# Substitutions in a nanobody against UPF0122 protein GND95_01745

The target was UPF0122 protein GND95_01745: MDNILRITLLYDFYGELLTDKQKNVFELYYQNDLSLAEIAEQLQISRQGVYDTLKRSENILFQYEETLHLVERFLANKQRIKEMIQIMDEIEKDFNNPQKIKTQIGDMKQIAYKILDE

The starting nanobody, numbered sequentially along its chain: EVQVVESGGGLVQPGGSLRLSCAASGFSPSSRLKFLGWYRQAPGNQHERVAIIGDSGSTYYPDSVKGRFTISRDNAKNTGYLQMNSLKSEDTAVYYCATINKEGDEHAGIYWGQGTQVTVSS

In silico complex, binder last:
Amino acid sequence: MDNILRITLLYDFYGELLTDKQKNVFELYYQNDLSLAEIAEQLQISRQGVYDTLKRSENILFQYEETLHLVERFLANKQRIKEMIQIMDEIEKDFNNPQKIKTQIGDMKQIAYKILDE
Amino acid sequence: EVQVVESGGGLVQPGGSLRLSCAASGFSPSSRLKFLGWYRQAPGNQHERVAIIGDSGSTYYPDSVKGRFTISRDNAKNTGYLQMNSLKSEDTAVYYCATINKEGDEHAGIYWGQGTQVTVSS
Repeated sequence: MDNILRITLLYDFYGELLTDKQKNVFELYYQNDLSLAEIAEQLQISRQGVYDTLKRSENILFQYEETLHLVERFLANKQRIKEMIQIMDEIEKDFNNPQKIKTQIGDMKQIAYKILDE
Repeated sequence: EVQVVESGGGLVQPGGSLRLSCAASGFSPSSRLKFLGWYRQAPGNQHERVAIIGDSGSTYYPDSVKGRFTISRDNAKNTGYLQMNSLKSEDTAVYYCATINKEGDEHAGIYWGQGTQVTVSS
């Protein structure tokens, strides 16, 4: 997962835990694509102040994930759903082996149980 | 001054139970406990996440404790609990509480306790 995509996903899970100033700087930079200079002008603070606020925001988002692992859990379950879809696609390609289909359904049930146990 | 204090550890026989408490203090009366988690570390091992509860009541447990441990919270007291049943020798560790509280621009962050020892032994 690339770094921008990861930091944006962390914000989706933990952004409510940031201060209002941190949220504003983060959103202007990552969601509105403003440069540090543009953010500094808009907020009437120094470029260094914008950079420092952005880095503190990123660091605490990583610390929340190291502690809570909510993004890790989400990504693991997303991968489990992809595996189930692959099995469904395989079943759709060949209905001529009932015993194989029964095994494939069993595999999907086990994956679903892991998601529900999360 | 923000403090997180664990209690309720001790020595127990296999199959027994313990209830751990985690009290968070030093936050303003308007503070809200967003997440509370229990973690453990046995000698020679890394920290292991044991249970997490969010403000919606959603919980997480790893397979090693699922069905045996129950996390709960009392938001009025900024306190969390870990009910540990059917204890095994593998559960022997120092148990740590971590809290995440939010109050405007103050006291945001992760706050750890000092730990409470749980020993499961015959």

All structures and binding outcomes described here were computed rather than measured.

## CDR3 along target residues L17 to D20

The first trial changed K to L at position 102 of the binder, and predicted binding was far weaker than for the starting design. The lysine had rested against target L17 and hydrogen-bonded to the backbone of target L18. Leucine has no side-chain donor for such a bond, a possible cause, although the variant could not be placed reliably on the target. The starting design remained the parent sequence, meaning the best design so far, on which each trial was built.

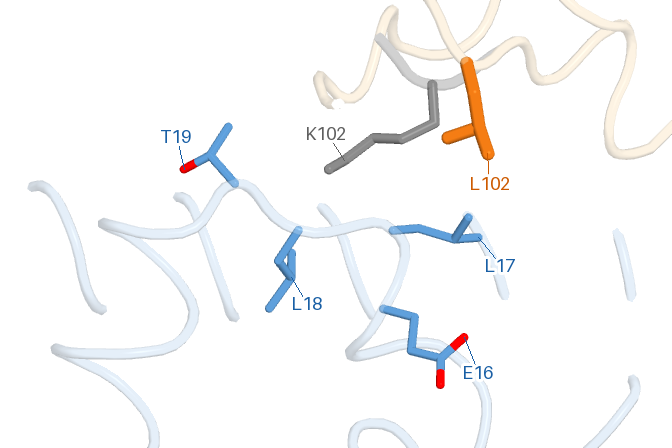
K to L at position 102, with the old side chain in gray, the new one in orange, and target E16, L17, L18 and T19 in blue. Dashes in these pictures mark polar contacts in a single prediction; only those that persist from model to model count as bonds in the text.

The variant with D to E at position 105, modelled with the target, seemed a weaker binder than the parent sequence. The aspartate had hydrogen-bonded to the backbone of target D20. Glutamate gave no dependable bound structure, but its extra methylene may have carried the carboxylate past that partner.

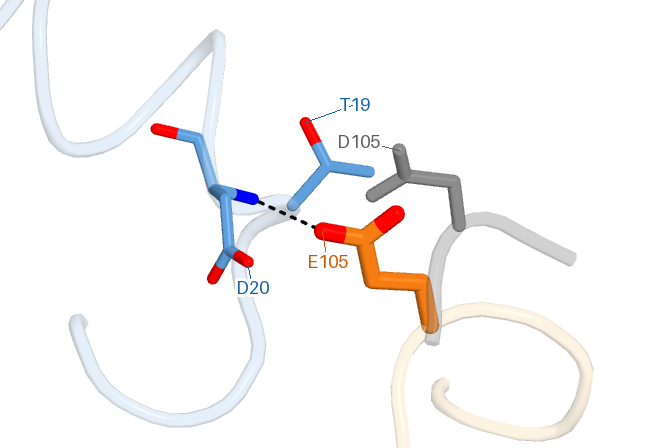
D to E at position 105, beside target T19 and D20.

With I to L at position 100, the nanobody was predicted to bind far worse. The isoleucine had touched target L17, Y64 and L68, whereas the leucine's contacts were uncertain. The two are equal in size and branch at different carbons, which suggested that this hydrophobic patch was sensitive to shape.

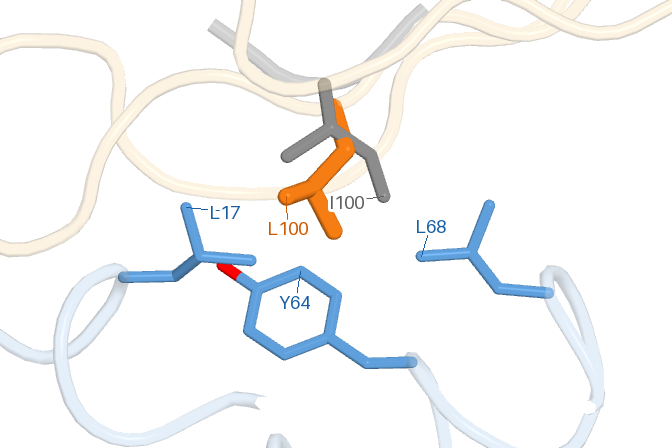
I to L at position 100, overlaid on the parent pose near target L17, Y64 and L68.

## CDR1, CDR2 and the nearby framework

Changing F to Y at position 35, in CDR1, was expected to tighten binding, and this variant became the parent sequence. Both rings lay against target L17, L68 and L70, so the direct contacts did not explain the benefit of the hydroxyl. Elsewhere, binder R49 gained a hydrogen bond to target H69, while binder K102 lost its contacts with target L17 and L18.

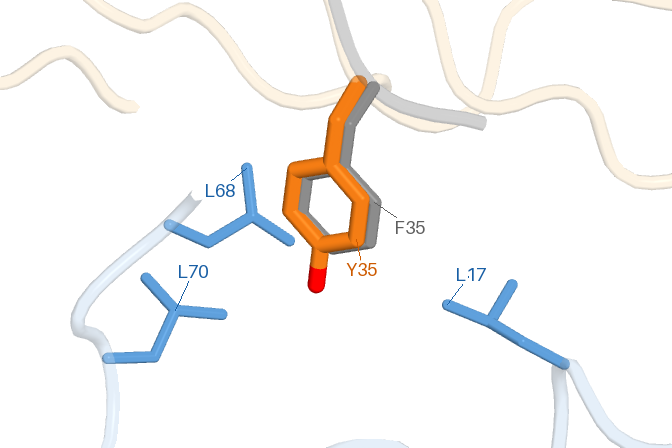
F to Y at position 35, among target L17, L68 and L70.

With G to S at position 54, in CDR2, computed binding was weaker than for the new parent sequence. Neither residue made lasting contact with the target, but the hydrogen bond from binder R49 to target H69 disappeared. Glycine permits unusual backbone angles, so serine may have acted indirectly through the shape of the loop.

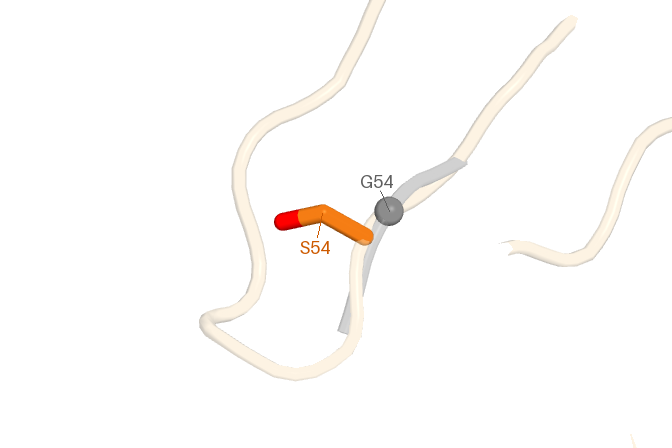
G to S at position 54, with no target residue near enough to draw.

## The loops around target E16 and L17

Modelled in the complex, the variant with K to H at position 102 appeared to be a weaker binder. In the current parent sequence, this CDR3 lysine formed a salt bridge with target E16. Histidine is shorter and mostly neutral, so it probably could not maintain that pairing, though its placement was unresolved.

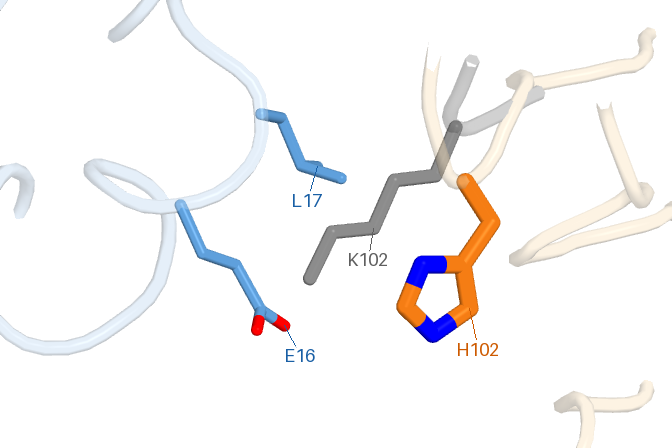
K to H at position 102, next to target E16 and L17.

After substitution of A to Y at position 108, in CDR3, the nanobody was predicted to bind much worse. The alanine had only grazed target L17 and Y64, and no convincing complex emerged with tyrosine. A plausible reading was that the loop ran too close to the target here to admit a ring.

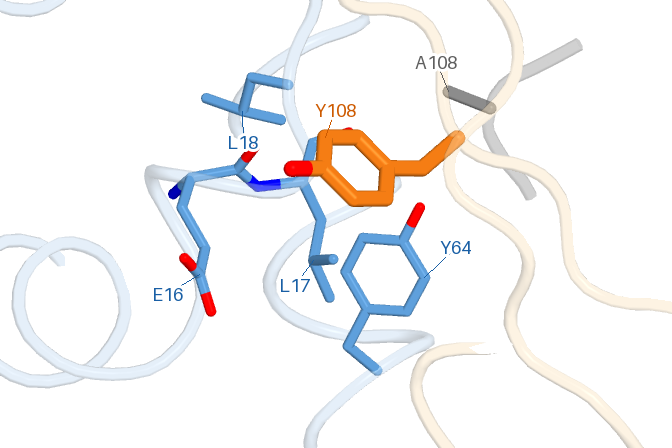
A to Y at position 108, superimposed on the parent pose with target E16, L17, L18 and Y64.

The variant with K to Y at position 34, in CDR1, was expected to bind more tightly and was carried forward. The lysine had formed a salt bridge with target E16 and leaned on target L17. Tyrosine gave up the charge but packed against both.

Other contacts shifted too. Binder K66 gained a salt bridge with target E118, and binder K102 gained contact with target L17 and a hydrogen bond to the backbone of target E16. Binder Y35 and I100 lost their packing against target L17, and the backbone of binder G109 lost a hydrogen bond to target Y64. The predicted gain may therefore have reflected a wider resettling of the interface.

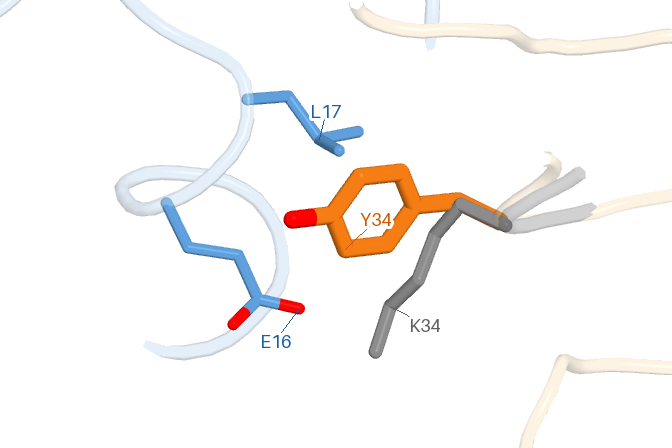
K to Y at position 34, alongside target E16 and L17.

## CDR1 and CDR3 across the target helices

With Y to G at position 35 and E to N at position 106 together, predicted binding was far weaker than for the parent sequence. Binder Y35 had covered target L68 and L70, while binder E106 had only brushed target L17 and T19. The variant had no trustworthy pose. Removing the ring seemed the likelier cause, but the trial did not separate the two substitutions.

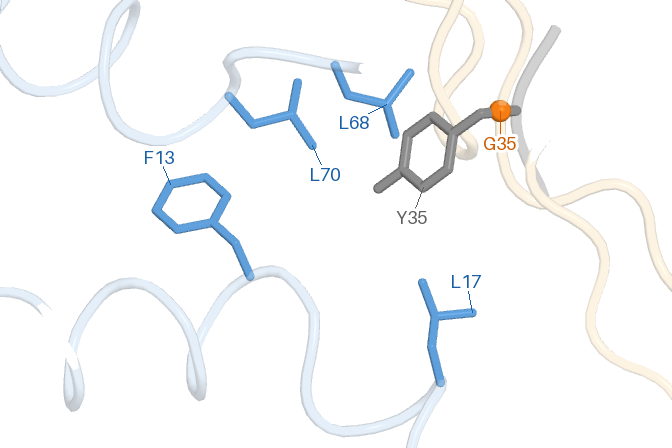
Y to G at position 35, facing target F13, L17, L68 and L70.

The variant with Y to I at position 35 was modelled as a much weaker binder. Its arrangement on the target was unclear, but hydrophobicity alone was apparently insufficient. A short, branched side chain may not span target L68 and L70 as the flat ring had.

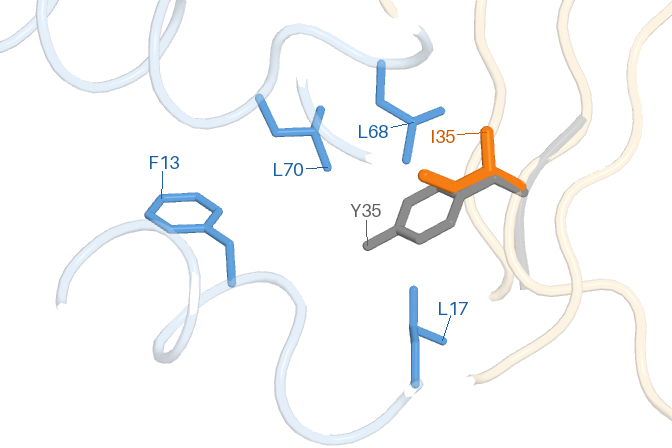
Y to I at position 35, laid onto the parent pose by target F13, L17, L68 and L70.

With Y to K at position 34 and H to A at position 107, the nanobody was predicted to bind better, and both substitutions entered the parent sequence. The restored lysine recovered its salt bridge with target E16 and still touched target L17. Binder H107 had pressed on target I60, whereas alanine sat lightly among target L17, L18, T19, Q22, I60 and Y64. Binder K66 lost its salt bridge with target E118, and binder K102 its hydrogen bonds to the backbone of target E16 and L18.

Because position 34 had reverted, only the alanine distinguished this design from the earlier parent sequence with K34 and Y35. The predicted advantage over that design thus belonged to A107, which perhaps let CDR3 settle more comfortably.

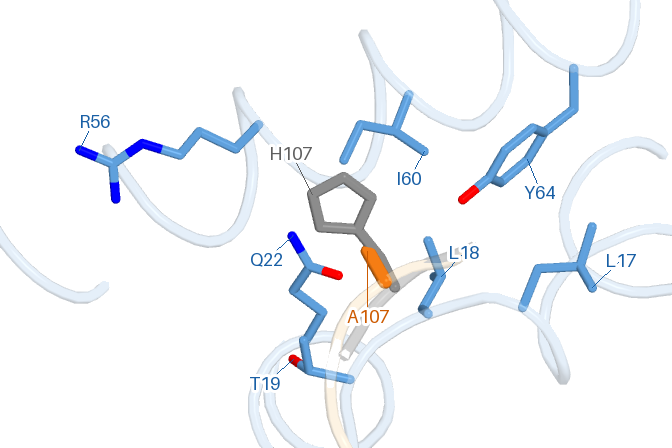
H to A at position 107, surrounded by target L17, L18, T19, Q22, R56, I60 and Y64.

Combining E to D at position 106 with A to V at position 107 was expected to weaken binding greatly. Both original residues had skimmed the target around L17 and T19, and the variant could not be positioned with confidence. The shorter acid, the bulkier valine or both could have disturbed the loop.

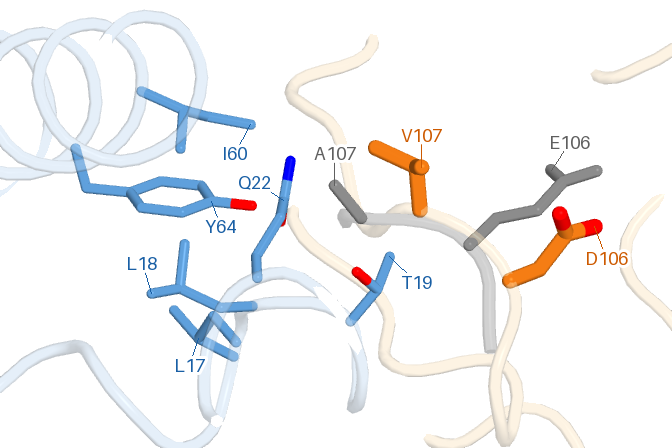
E to D at position 106 and A to V at position 107, near target L17, L18, T19, Q22, I60 and Y64.

With Y to F at position 35 and I to Y at position 110, computed binding was far weaker than for the parent sequence. Binder Y35 had contacted target L68 and L70, and binder I110 target Q63 and Y64, but the new contacts were undetermined. Phenylalanine had already been less favorable at position 35, and a ring at 110 may have added crowding, though its share was not isolated.

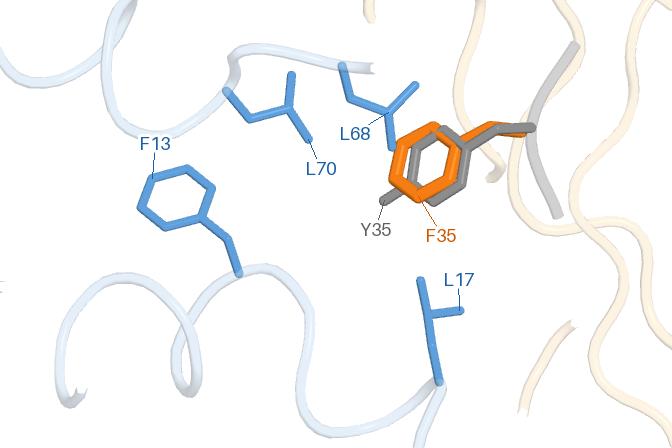
Y to F at position 35, with target F13, L17, L68 and L70.

## CDR3 beside target L17 and T19

Modelled on this parent sequence, K to H at position 102 gave what appeared to be a far weaker binder. Histidine kept the lysine's contact with target L17, but binder D105 lost its packing against target T19 and D20 and its hydrogen bond to the D20 backbone. The substitution seemed to act by dislodging a neighboring part of CDR3.

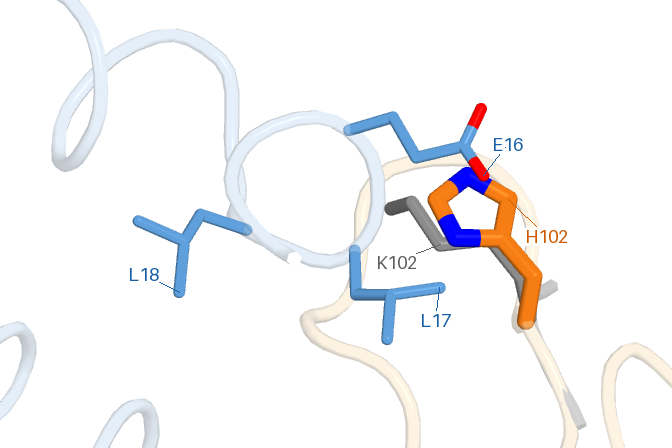
K to H at position 102, close to target E16, L17 and L18.

With A to V at position 107 alone, the nanobody was predicted to bind far worse, so valine needed no change at position 106 to do harm. Alanine's light contacts around target L17 and I60 gave way to an ill-defined complex. Since the larger histidine had been accommodated, branching next to the backbone was a likelier problem than size alone.

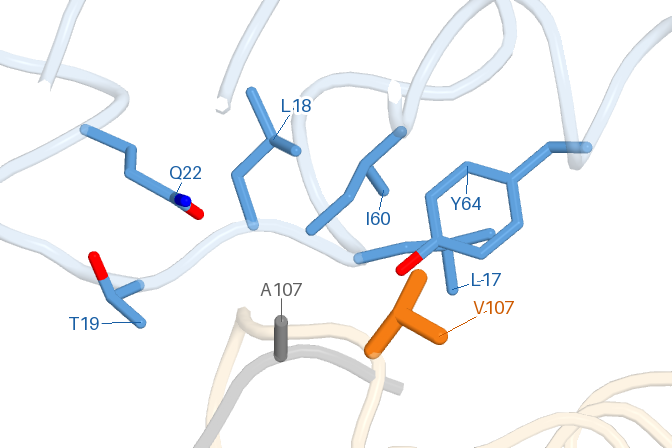
A to V at position 107, overlaid on the parent pose amid target L17, L18, T19, Q22, I60 and Y64.

## CDR1 and the base of CDR3

The variant with L to M at position 33 was expected to bind about as tightly as the parent sequence and was not kept. Neither side chain engaged the target consistently, which fitted a neutral exchange of similar hydrophobic residues.

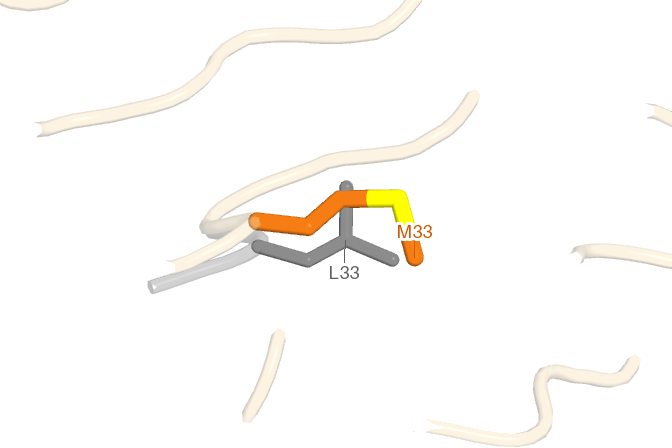
L to M at position 33, with no target residue within drawing range.

With Y to L at position 35, predicted binding was much weaker than for the parent sequence. No reliable structure showed leucine taking over the contacts with target L68 and L70. Together with the isoleucine result, this pointed to a need for an aromatic ring's breadth.

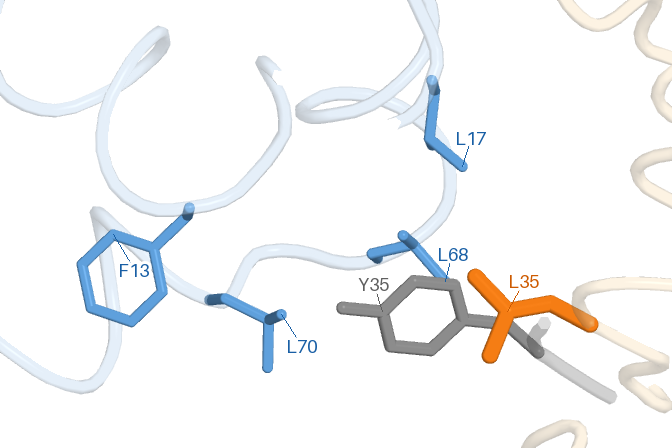
Y to L at position 35, opposite target F13, L17, L68 and L70.

The variant with I to P at position 110 was modelled as a far weaker binder. The isoleucine had lain against target Q63 and Y64, while the proline variant's position remained uncertain. Proline offers less reach, restricts the backbone and lacks an amide hydrogen, any of which could have unsettled the base of CDR3.

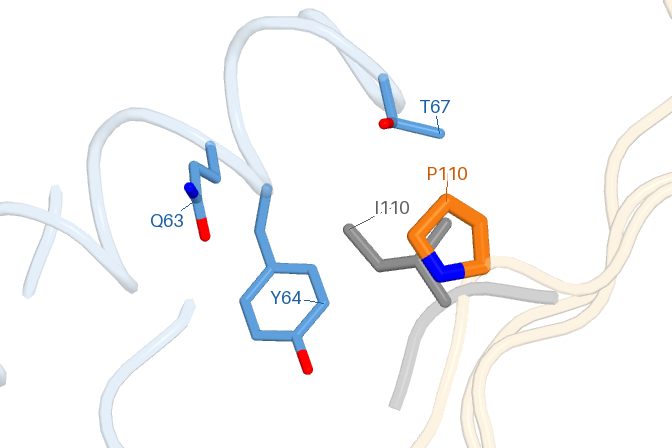
I to P at position 110, beside target Q63, Y64 and T67.

## The whole interface

The best design overall was: EVQVVESGGGLVQPGGSLRLSCAASGFSPSSRLKYLGWYRQAPGNQHERVAIIGDSGSTYYPDSVKGRFTISRDNAKNTGYLQMNSLKSEDTAVYYCATINKEGDEAAGIYWGQGTQVTVSS

It differed from the start by F to Y at position 35 and H to A at position 107. It was predicted to bind far better than the starting nanobody, with moderate confidence in the modelled interface.

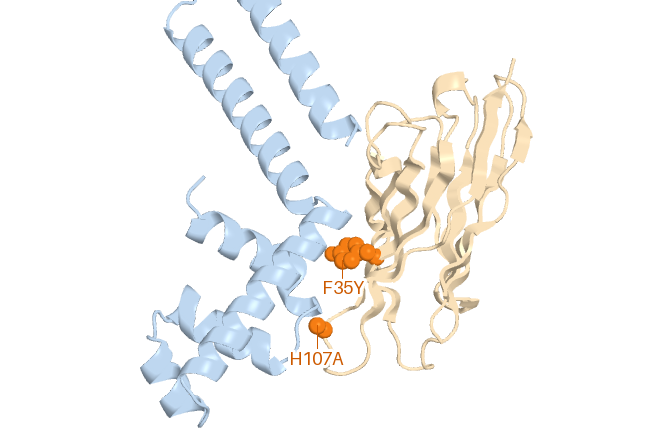
The whole final complex, with the target in pale blue, the binder in pale orange and the side chains that differ from the start as orange spheres.

The predictions favored a binder that covered the target's hydrophobic L17, Y64, L68 and L70 with closely fitting side chains. That meant an aromatic ring at binder position 35, preferably tyrosine, isoleucines at 100 and 110, and alanines at 107 and 108. The backbone of binder A108 lay close enough to hydrogen-bond with target Y64 and the backbone of target L17.

Around that patch, the predictions favored binder K102, D105 and G54, while position 34 accepted lysine or tyrosine beside target E16. Binder Y39, R49, I52, Y60, D63 and K66 also made contacts but were never varied. The substitutions to avoid, by these predictions, were aliphatic residues at 35, leucine at 100, leucine or histidine at 102, a longer acid at 105, valine at 107, a bulky ring at 108 and proline at 110.